Target: bacterial acetolactate synthase 3 catalytic subunit

Target sequence: MEMLSGAEMVVRSLIDQGVKQVFGYPGGAVLDIYDALHTVGGIDHVLVRHEQAAVHMADGLARATGEVGVVLVTSGPGATNAITGIATAYMDSIPLVVLSGQVATSLIGYDAFQECDMVGISRPVVKHSFLVKQTEDIPQVLKKAFWLAASGRPGPVVVDLPERYS

Starting minibinder sequence: PSRDRIAQFMARFIKAEGVDMGYDFDYNDVTEEQYQKMLKEVKEEFKDNENFIYLMRLLGVDV

Co-folded model of the target and the binder:
């Protein structure tokens, strides 16, 4: 039996956490996750016009339901577009899990500094950030992320996901 | 969810869409009259917005 792809494992882990909606704007680094959302099923993708809108809508749903809001963005320009909304949720103690897709790892070494590092960019406005290095870590990292977002003073948590998980 | 929580969602949806509708209510202790006024105006503004319709129905609001 073949191993699950990283994208499929992400979607299954979200289902295990009771996630019903993911807010996002599609981008290259996360297309595999979007495909998996469709093929695995069970989670509605709420398509927005840009990443900041995804964060505001997820924030709004979290305020209304008390559940953790879930956002999917591309790292880099997507991360920058999302930061204002994440900061708002942080200030207001709103539980969010922000899934950030990295560009292909073959491009990481072409920049002299940390390439559009969602973890670094979001640090002042999140409770915690995780970098997932291996596919098998996805379920436990997501479980921790959802617990942390909702526990104590609620707030946003970032999970940075490399594009390829083979 | 309570009317306060639904009003909080609508305020965030308005912000997500980049619209200014002039609401500055304290979203705690919203009166029923305030809520119905907001709901009427927001429903008209977003009557063709698929995301608004979907999300409001998730919250149990008939739109």
């Amino acid at each position: 039996m073949e191993m699950l792809s990283g994208a499929e494992m992400v979607v299954r882990s979200l289902i295990d956490q009771g996630v019903k909606q993911v807010f996002g704007y599609p981008g290259g680094a996360v297309l595999d996750i979007y495909d998996a959302l469709h093929t695995v099923g069970g989670i509605d993708h709420v398509l927005v016009r840009h990443e900041q809108a995804a964060v505001h809508m997820a924030d709004g749903l979290a305020r209304a339901t008390g559940e953790v809001g879930v956002v999917l963005v591309t790292s880099g320009p997507g991360a920058t577009n999302a930061i204002t909304g994440i900061a708002t949720a942080y200030m207001d103690s709103i539980p969010l899990v922000v899934l950030s897709g990295q560009v292909a790892t073959s491009l990481i070494g072409y920049d002299a500094f940390q390439e559009c590092d969602m973890v670094g960019i979001s640090r002042p406005v999140v409770k915690h950030s995780f970098l997932v290095k291996q596919t098998e870590d996805i379920p436990q990292v997501l479980k921790k992320a959802f617990w942390l977002a909702a526990s104590g003073r609620p707030g946003p948590v970032v999970v940075d996901l490399p594009e390829r998980y083979s | 969810p309570s009317r306060d929580r639904i009003a909080q969602f609508m305020a965030r949806f308005i912000k997500a869409e980049g619209v200014d509708m002039g609401y500055d209510f304290d979203y705690n202790d919203v009166t029923e009259e305030q809520y119905q006024k907001m709901l009427k105006e927001v429903k008209e503004e977003f009557k063709d917005n698929e995301n608004f319709i979907y999300l409001m129905r998730l919250l149990g609001v008939d739109v």

All structures and effects described here were predicted by computation, and none was measured in an experiment.

## Step 1: A16M+L59I

With A16M+L59I, predicted affinity fell sharply relative to the starting design, which remained the template, meaning the best design so far. In the binder's first helix, A16 had rested against target A53 and M57; methionine kept both and also reached target H56. In the third helix, L59 had touched target L61 and A64, whereas isoleucine kept only A64.

Elsewhere, binder F9 gained target M57, but binder R5 lost target A64, binder K15 lost target H56, and binder R12 lost its salt bridge to target D92. The longer methionine may have displaced the first helix, although the effects of the two edits could not be separated.

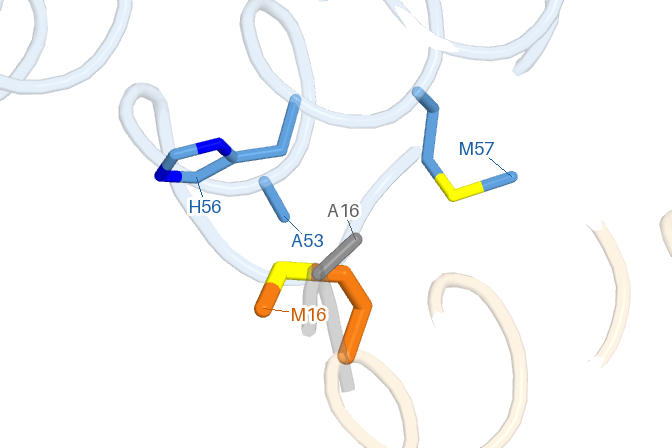
Binder edit A16M is shown with the old side chain in gray, the new one in orange, and target A53, H56 and M57 in blue. The close-ups each come from a single predicted structure, whose polar contacts are dashed; only those that persist from model to model count as bonds in the text.

## Step 2: F9H

F9H was strongly disfavored by the calculation and was dropped. On the binder's first helix, F9 had lain over target G60. Glycine leaves room on a helix surface for a flat, nonpolar ring, and the smaller, more polar histidine probably covered that patch poorly. The variant could not be placed reliably on the target, so its contacts were unknown.

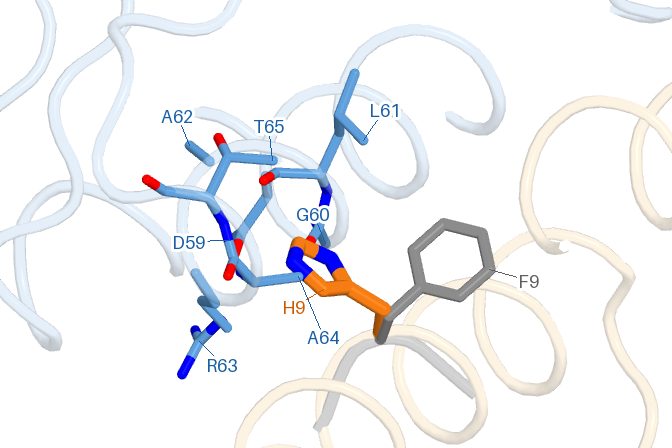
F9H is overlaid on the template's pose, beside target residues D59 through T65.

## Step 3: R12H+N51L

R12H+N51L lowered predicted affinity by a wide margin, leaving the template unchanged. Binder R12, in the first helix, had formed salt bridges with target D59 and D92 and lain against target G60 and the like-charged R63. Binder N51, in the third helix, had touched target V46 and hydrogen-bonded to the backbone of target L47.

No dependable binding arrangement emerged. Histidine is shorter than arginine and mostly neutral, and a leucine side chain cannot form hydrogen bonds, so either edit could have contributed.

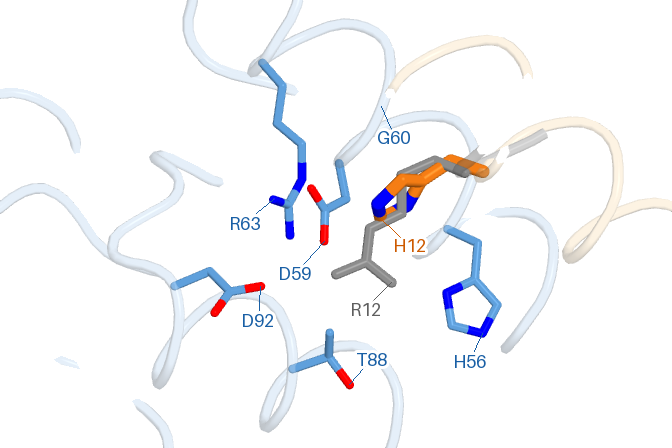
R12H is shown with target H56, D59, G60, R63, T88 and D92.

## Step 4: L55W

Predicted affinity decreased steeply with L55W, and the edit was discarded. L55, in the binder's third helix, had made a nonpolar contact with F23 on a target strand. The tryptophan variant gave no trustworthy complex, plausibly because its double ring was too bulky for a space that fitted leucine.

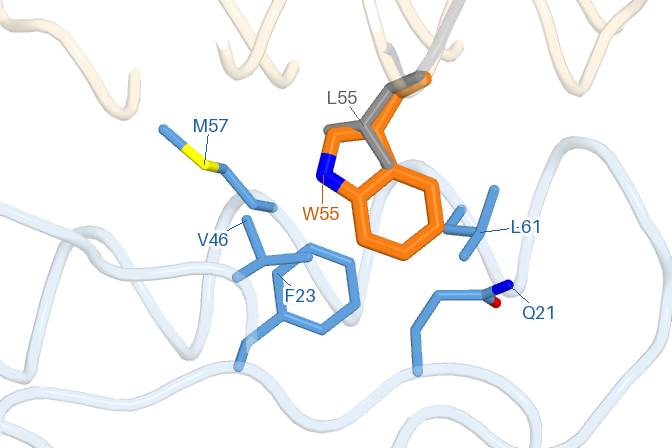
L55W is superimposed on the template's pose, with target Q21, F23, V46, M57 and L61.

## Step 5: N51D

The calculation disfavored N51D, so the template kept asparagine. Aspartate still touched target V46, but the hydrogen bond to the backbone of target L47 disappeared. Although similar in shape, aspartate lacks the amide group that lets asparagine donate a hydrogen bond. Replacing that interaction with an unpaired charge beside the target strand was a likely cause.

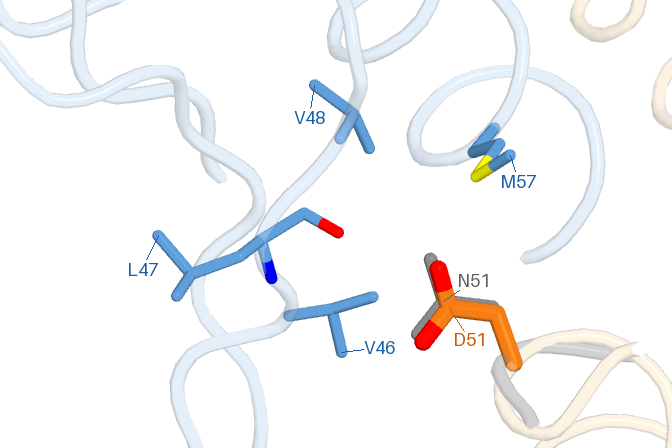
N51D appears beside target V46, L47, V48 and M57.

## Step 6: A11R+L58K

With A11R+L58K, predicted affinity rose, and this variant became the template. Binder position 11, in the first helix, made no persistent target contact as either alanine or arginine. In the third helix, L58 had leaned on target Q21, while lysine only grazed target K20, Q21 and D44. Binder Y54 also lost its hydrogen bond and packing with target Q21.

These contacts did not explain the gain, and neither edit could be credited alone.

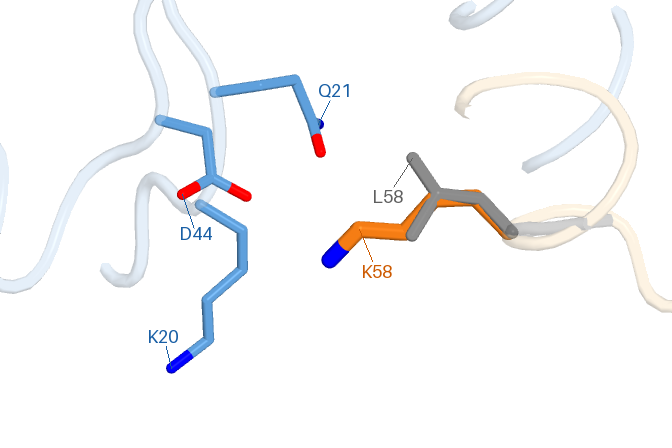
L58K is shown near target K20, Q21 and D44.

## Step 7: L55V

L55V caused a large fall in predicted affinity and was not kept. In the new template, binder L55 touched both F23 and L61 of the target; with valine, the binder's placement was uncertain. The shorter, branched side chain may have failed to span that gap. Together with the tryptophan result, this suggested that the site needed a particular size and shape as well as nonpolar character.

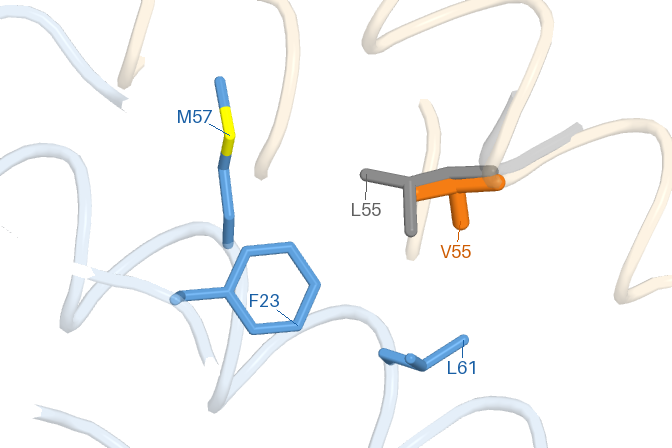
L55V is drawn with target F23, M57 and L61.

## Step 8: K15I+E41K

K15I+E41K left predicted affinity about the same, and the template stood. Isoleucine at binder position 15 lay against target H56 as lysine had, suggesting that this contact needed no positive charge. Position 41, in the binder's second helix, had no lasting target contact before or after. Binder R12 lost its salt bridge to target D59 without an evident net cost.

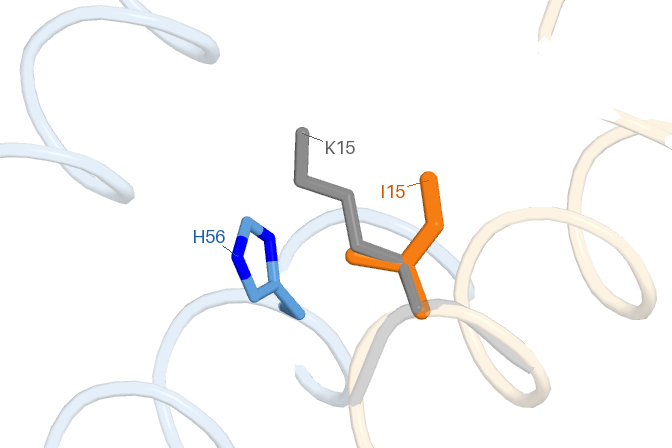
K15I is shown next to target H56.

## Step 9: P1T+L59F

P1T+L59F was disfavored by the calculation, and neither edit was carried forward. At the binder's N-terminus, P1 had brushed target A64, while threonine made no stable contact. Binder F59 retained leucine's contacts with target L61 and A64 and added target T65. Binder Q8 gained a hydrogen bond to target R63, and binder R12 lost its salt bridge to target D59.

The added contacts thus brought no net benefit. The ring may have fitted less well than leucine, but P1T could also have mattered.

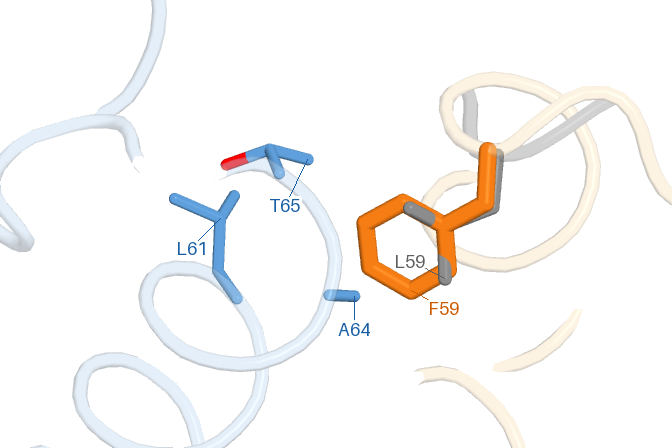
L59F appears with target L61, A64 and T65.

## Step 10: E17H

Predicted affinity decreased with E17H, so glutamate stayed. In the binder's first helix, E17 had only skimmed target M57, whereas histidine settled against it. The closer contact did not account for the decrease, which might instead have reflected the lost charge or histidine's weaker tendency to form a helix.

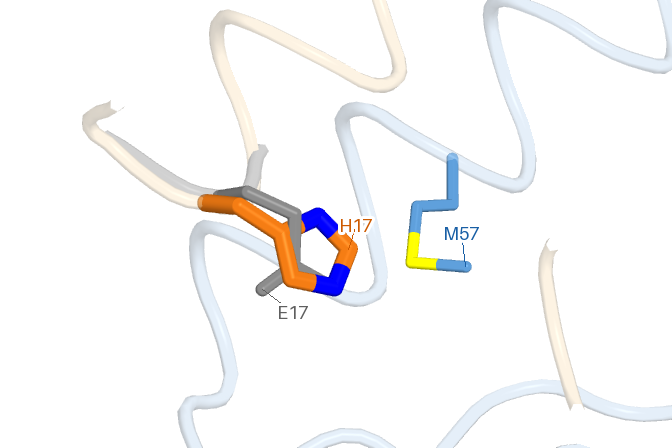
E17H is shown beside target M57.

## Step 11: F13W+K15S

The calculation strongly disfavored F13W+K15S, and the template was retained. Binder F13 had pressed against target M57, and binder K15 against target H56. The variant yielded no reliable arrangement to inspect. Tryptophan may have crowded the first site, while serine may have been too short for the second or weakened the helix; their contributions remained unresolved.

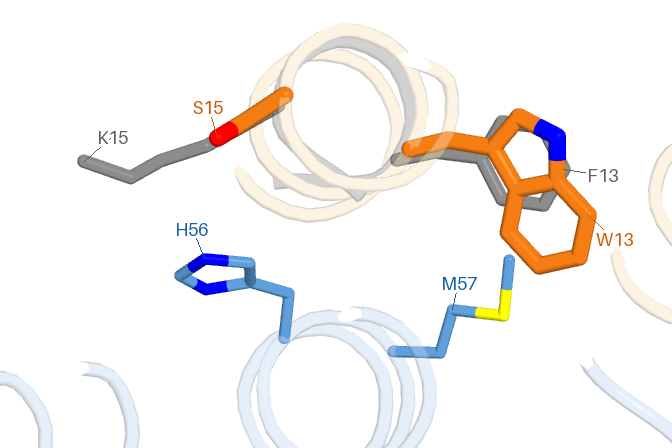
F13W+K15S is drawn with target H56 and M57.

## Step 12: R12M

R12M increased predicted affinity and joined A11R+L58K in the template. Arginine had hydrogen-bonded to target H56, formed a salt bridge with target D59, and touched target G60 and R63, holding its positive charge close to that of R63. Methionine gave up the polar bonds but lay along the same residues. Binder Q8 also came against target R63, and binder Y54 recovered its hydrogen bond and packing with target Q21.

A long, flexible, neutral side chain probably preserved coverage of the target helix while relieving charge repulsion. Histidine in step 3 would also have removed most of the charge, but it had a different shape and was accompanied by N51L.

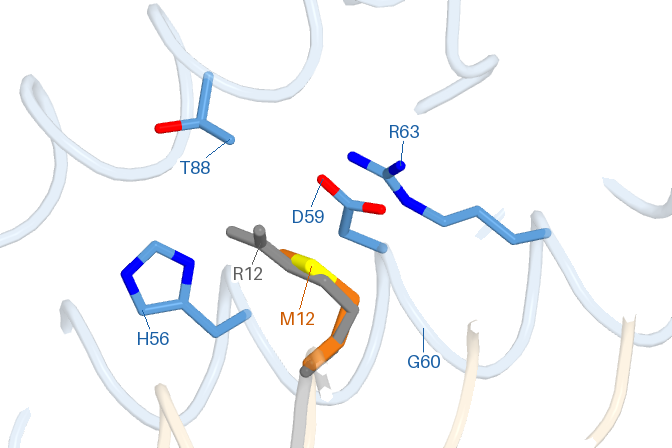
R12M is shown among target H56, D59, G60, R63 and T88.

## Step 13: K58M

K58M made no appreciable difference to predicted affinity, so lysine was kept. Binder K58 had made only glancing contact with target Q21 and D44, and methionine rested on target L61 instead. The new nonpolar contact brought no clear advantage, suggesting that this position contributed little through packing.

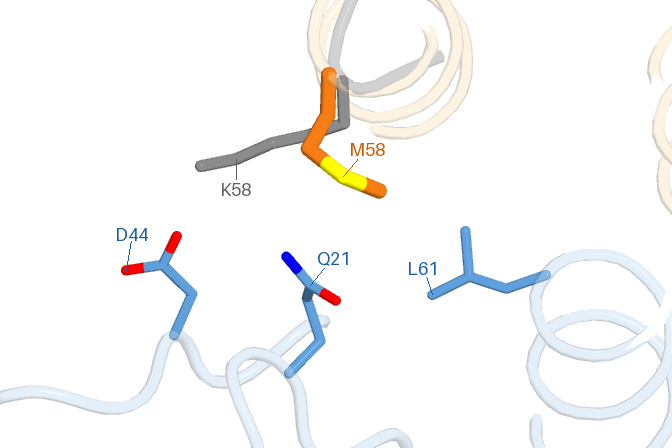
K58M appears with target Q21, D44 and L61.

## Step 14: Q8E

With Q8E, predicted affinity fell, and the edit was set aside. Both glutamine and glutamate, on the binder's first helix, lay against target R63. A negative charge beside arginine might have seemed attractive, but no salt bridge appeared in the model. The unchanged contact left the fall unexplained.

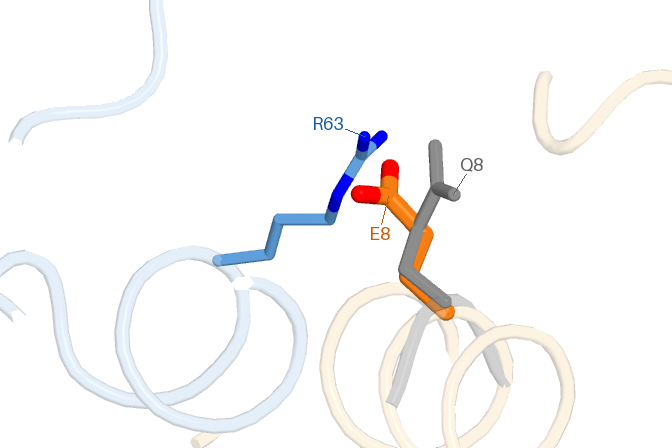
Q8E is shown next to target R63.

## Step 15: R5K

R5K was neither favored nor disfavored by the calculation, and the template kept arginine. Near the start of the binder's first helix, both side chains touched target A64. Each has a flexible hydrocarbon stem and a positive tip, which probably made them interchangeable here.

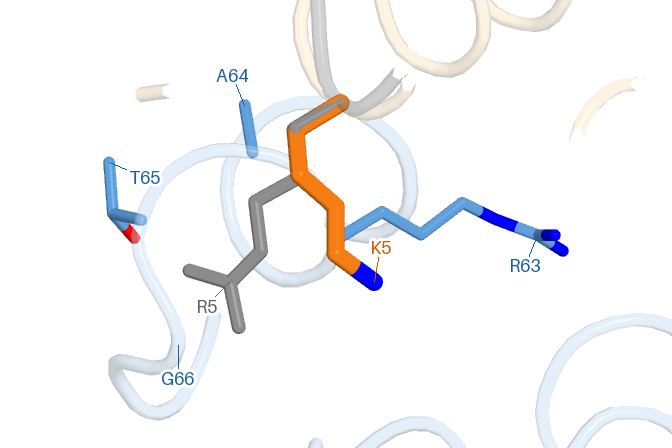
R5K is drawn beside target R63, A64, T65 and G66.

## Step 16: N51I+Y54H

Predicted affinity held roughly level with N51I+Y54H, and the pair was not adopted. Binder I51 lost the hydrogen bond to the backbone of target L47, kept target V46 and gained target M57. Binder H54 preserved tyrosine's hydrogen bond and packing with target D44 but lost its interactions with target Q21 and V46. Binder Q8 gained a hydrogen bond to target R63.

Gains may have offset losses. Unlike aspartate in step 5, isoleucine offered extra nonpolar contact in exchange for the backbone bond, though its effect was not isolated.

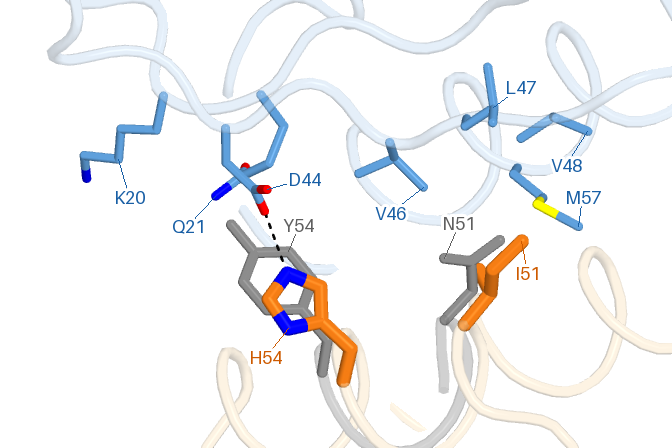
N51I+Y54H is shown with target K20, Q21, D44, V46, L47, V48 and M57.

## Final design

The best design was the template from step 12, carrying A11R+R12M+L58K. Its predicted affinity was much higher than that of the starting design, and its interface was modelled with confidence.

Final sequence: PSRDRIAQFMRMFIKAEGVDMGYDFDYNDVTEEQYQKMLKEVKEEFKDNENFIYLMRKLGVDV

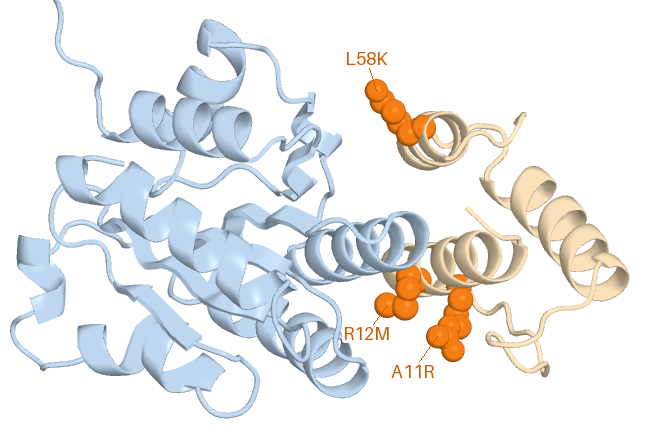
The final complex is shown with the target in pale blue, the binder in pale orange, and the side chains changed by A11R+R12M+L58K as orange spheres.

## What the predictions favored

The predictions favored a largely nonpolar face on the binder's first helix, fitted closely to the target helix spanning A53 to A64. Binder F9 covered target G60, binder F13 met target M57, and the small binder A16 sat against target A53 and M57. The clearest gain from a single edit came at binder position 12, where flexible, neutral methionine was preferred to arginine beside target R63. Nearby, binder position 8 did better with glutamine than glutamate, while position 5 accepted arginine or lysine.

On the third helix, the favored design kept leucines at binder positions 55 and 59, against target F23, L61 and A64. Binder N51 and Y54 supplied hydrogen bonds to the target strands at L47, Q21 and D44, although isoleucine and histidine were tolerated together. Binder R11 and K58 were favored as a pair, without a clear structural reason.

The single edits to avoid in the binder were tryptophan or valine at 55, histidine at 9 or 17, aspartate at 51 and glutamate at 8. Larger residues at 13 and 16, and replacements for L59, were disfavored only in paired edits and so gave less certain warnings. Overall, the calculation appeared to reward well-fitted side chains and relief of charge repulsion, while added contact alone did not reliably raise predicted affinity.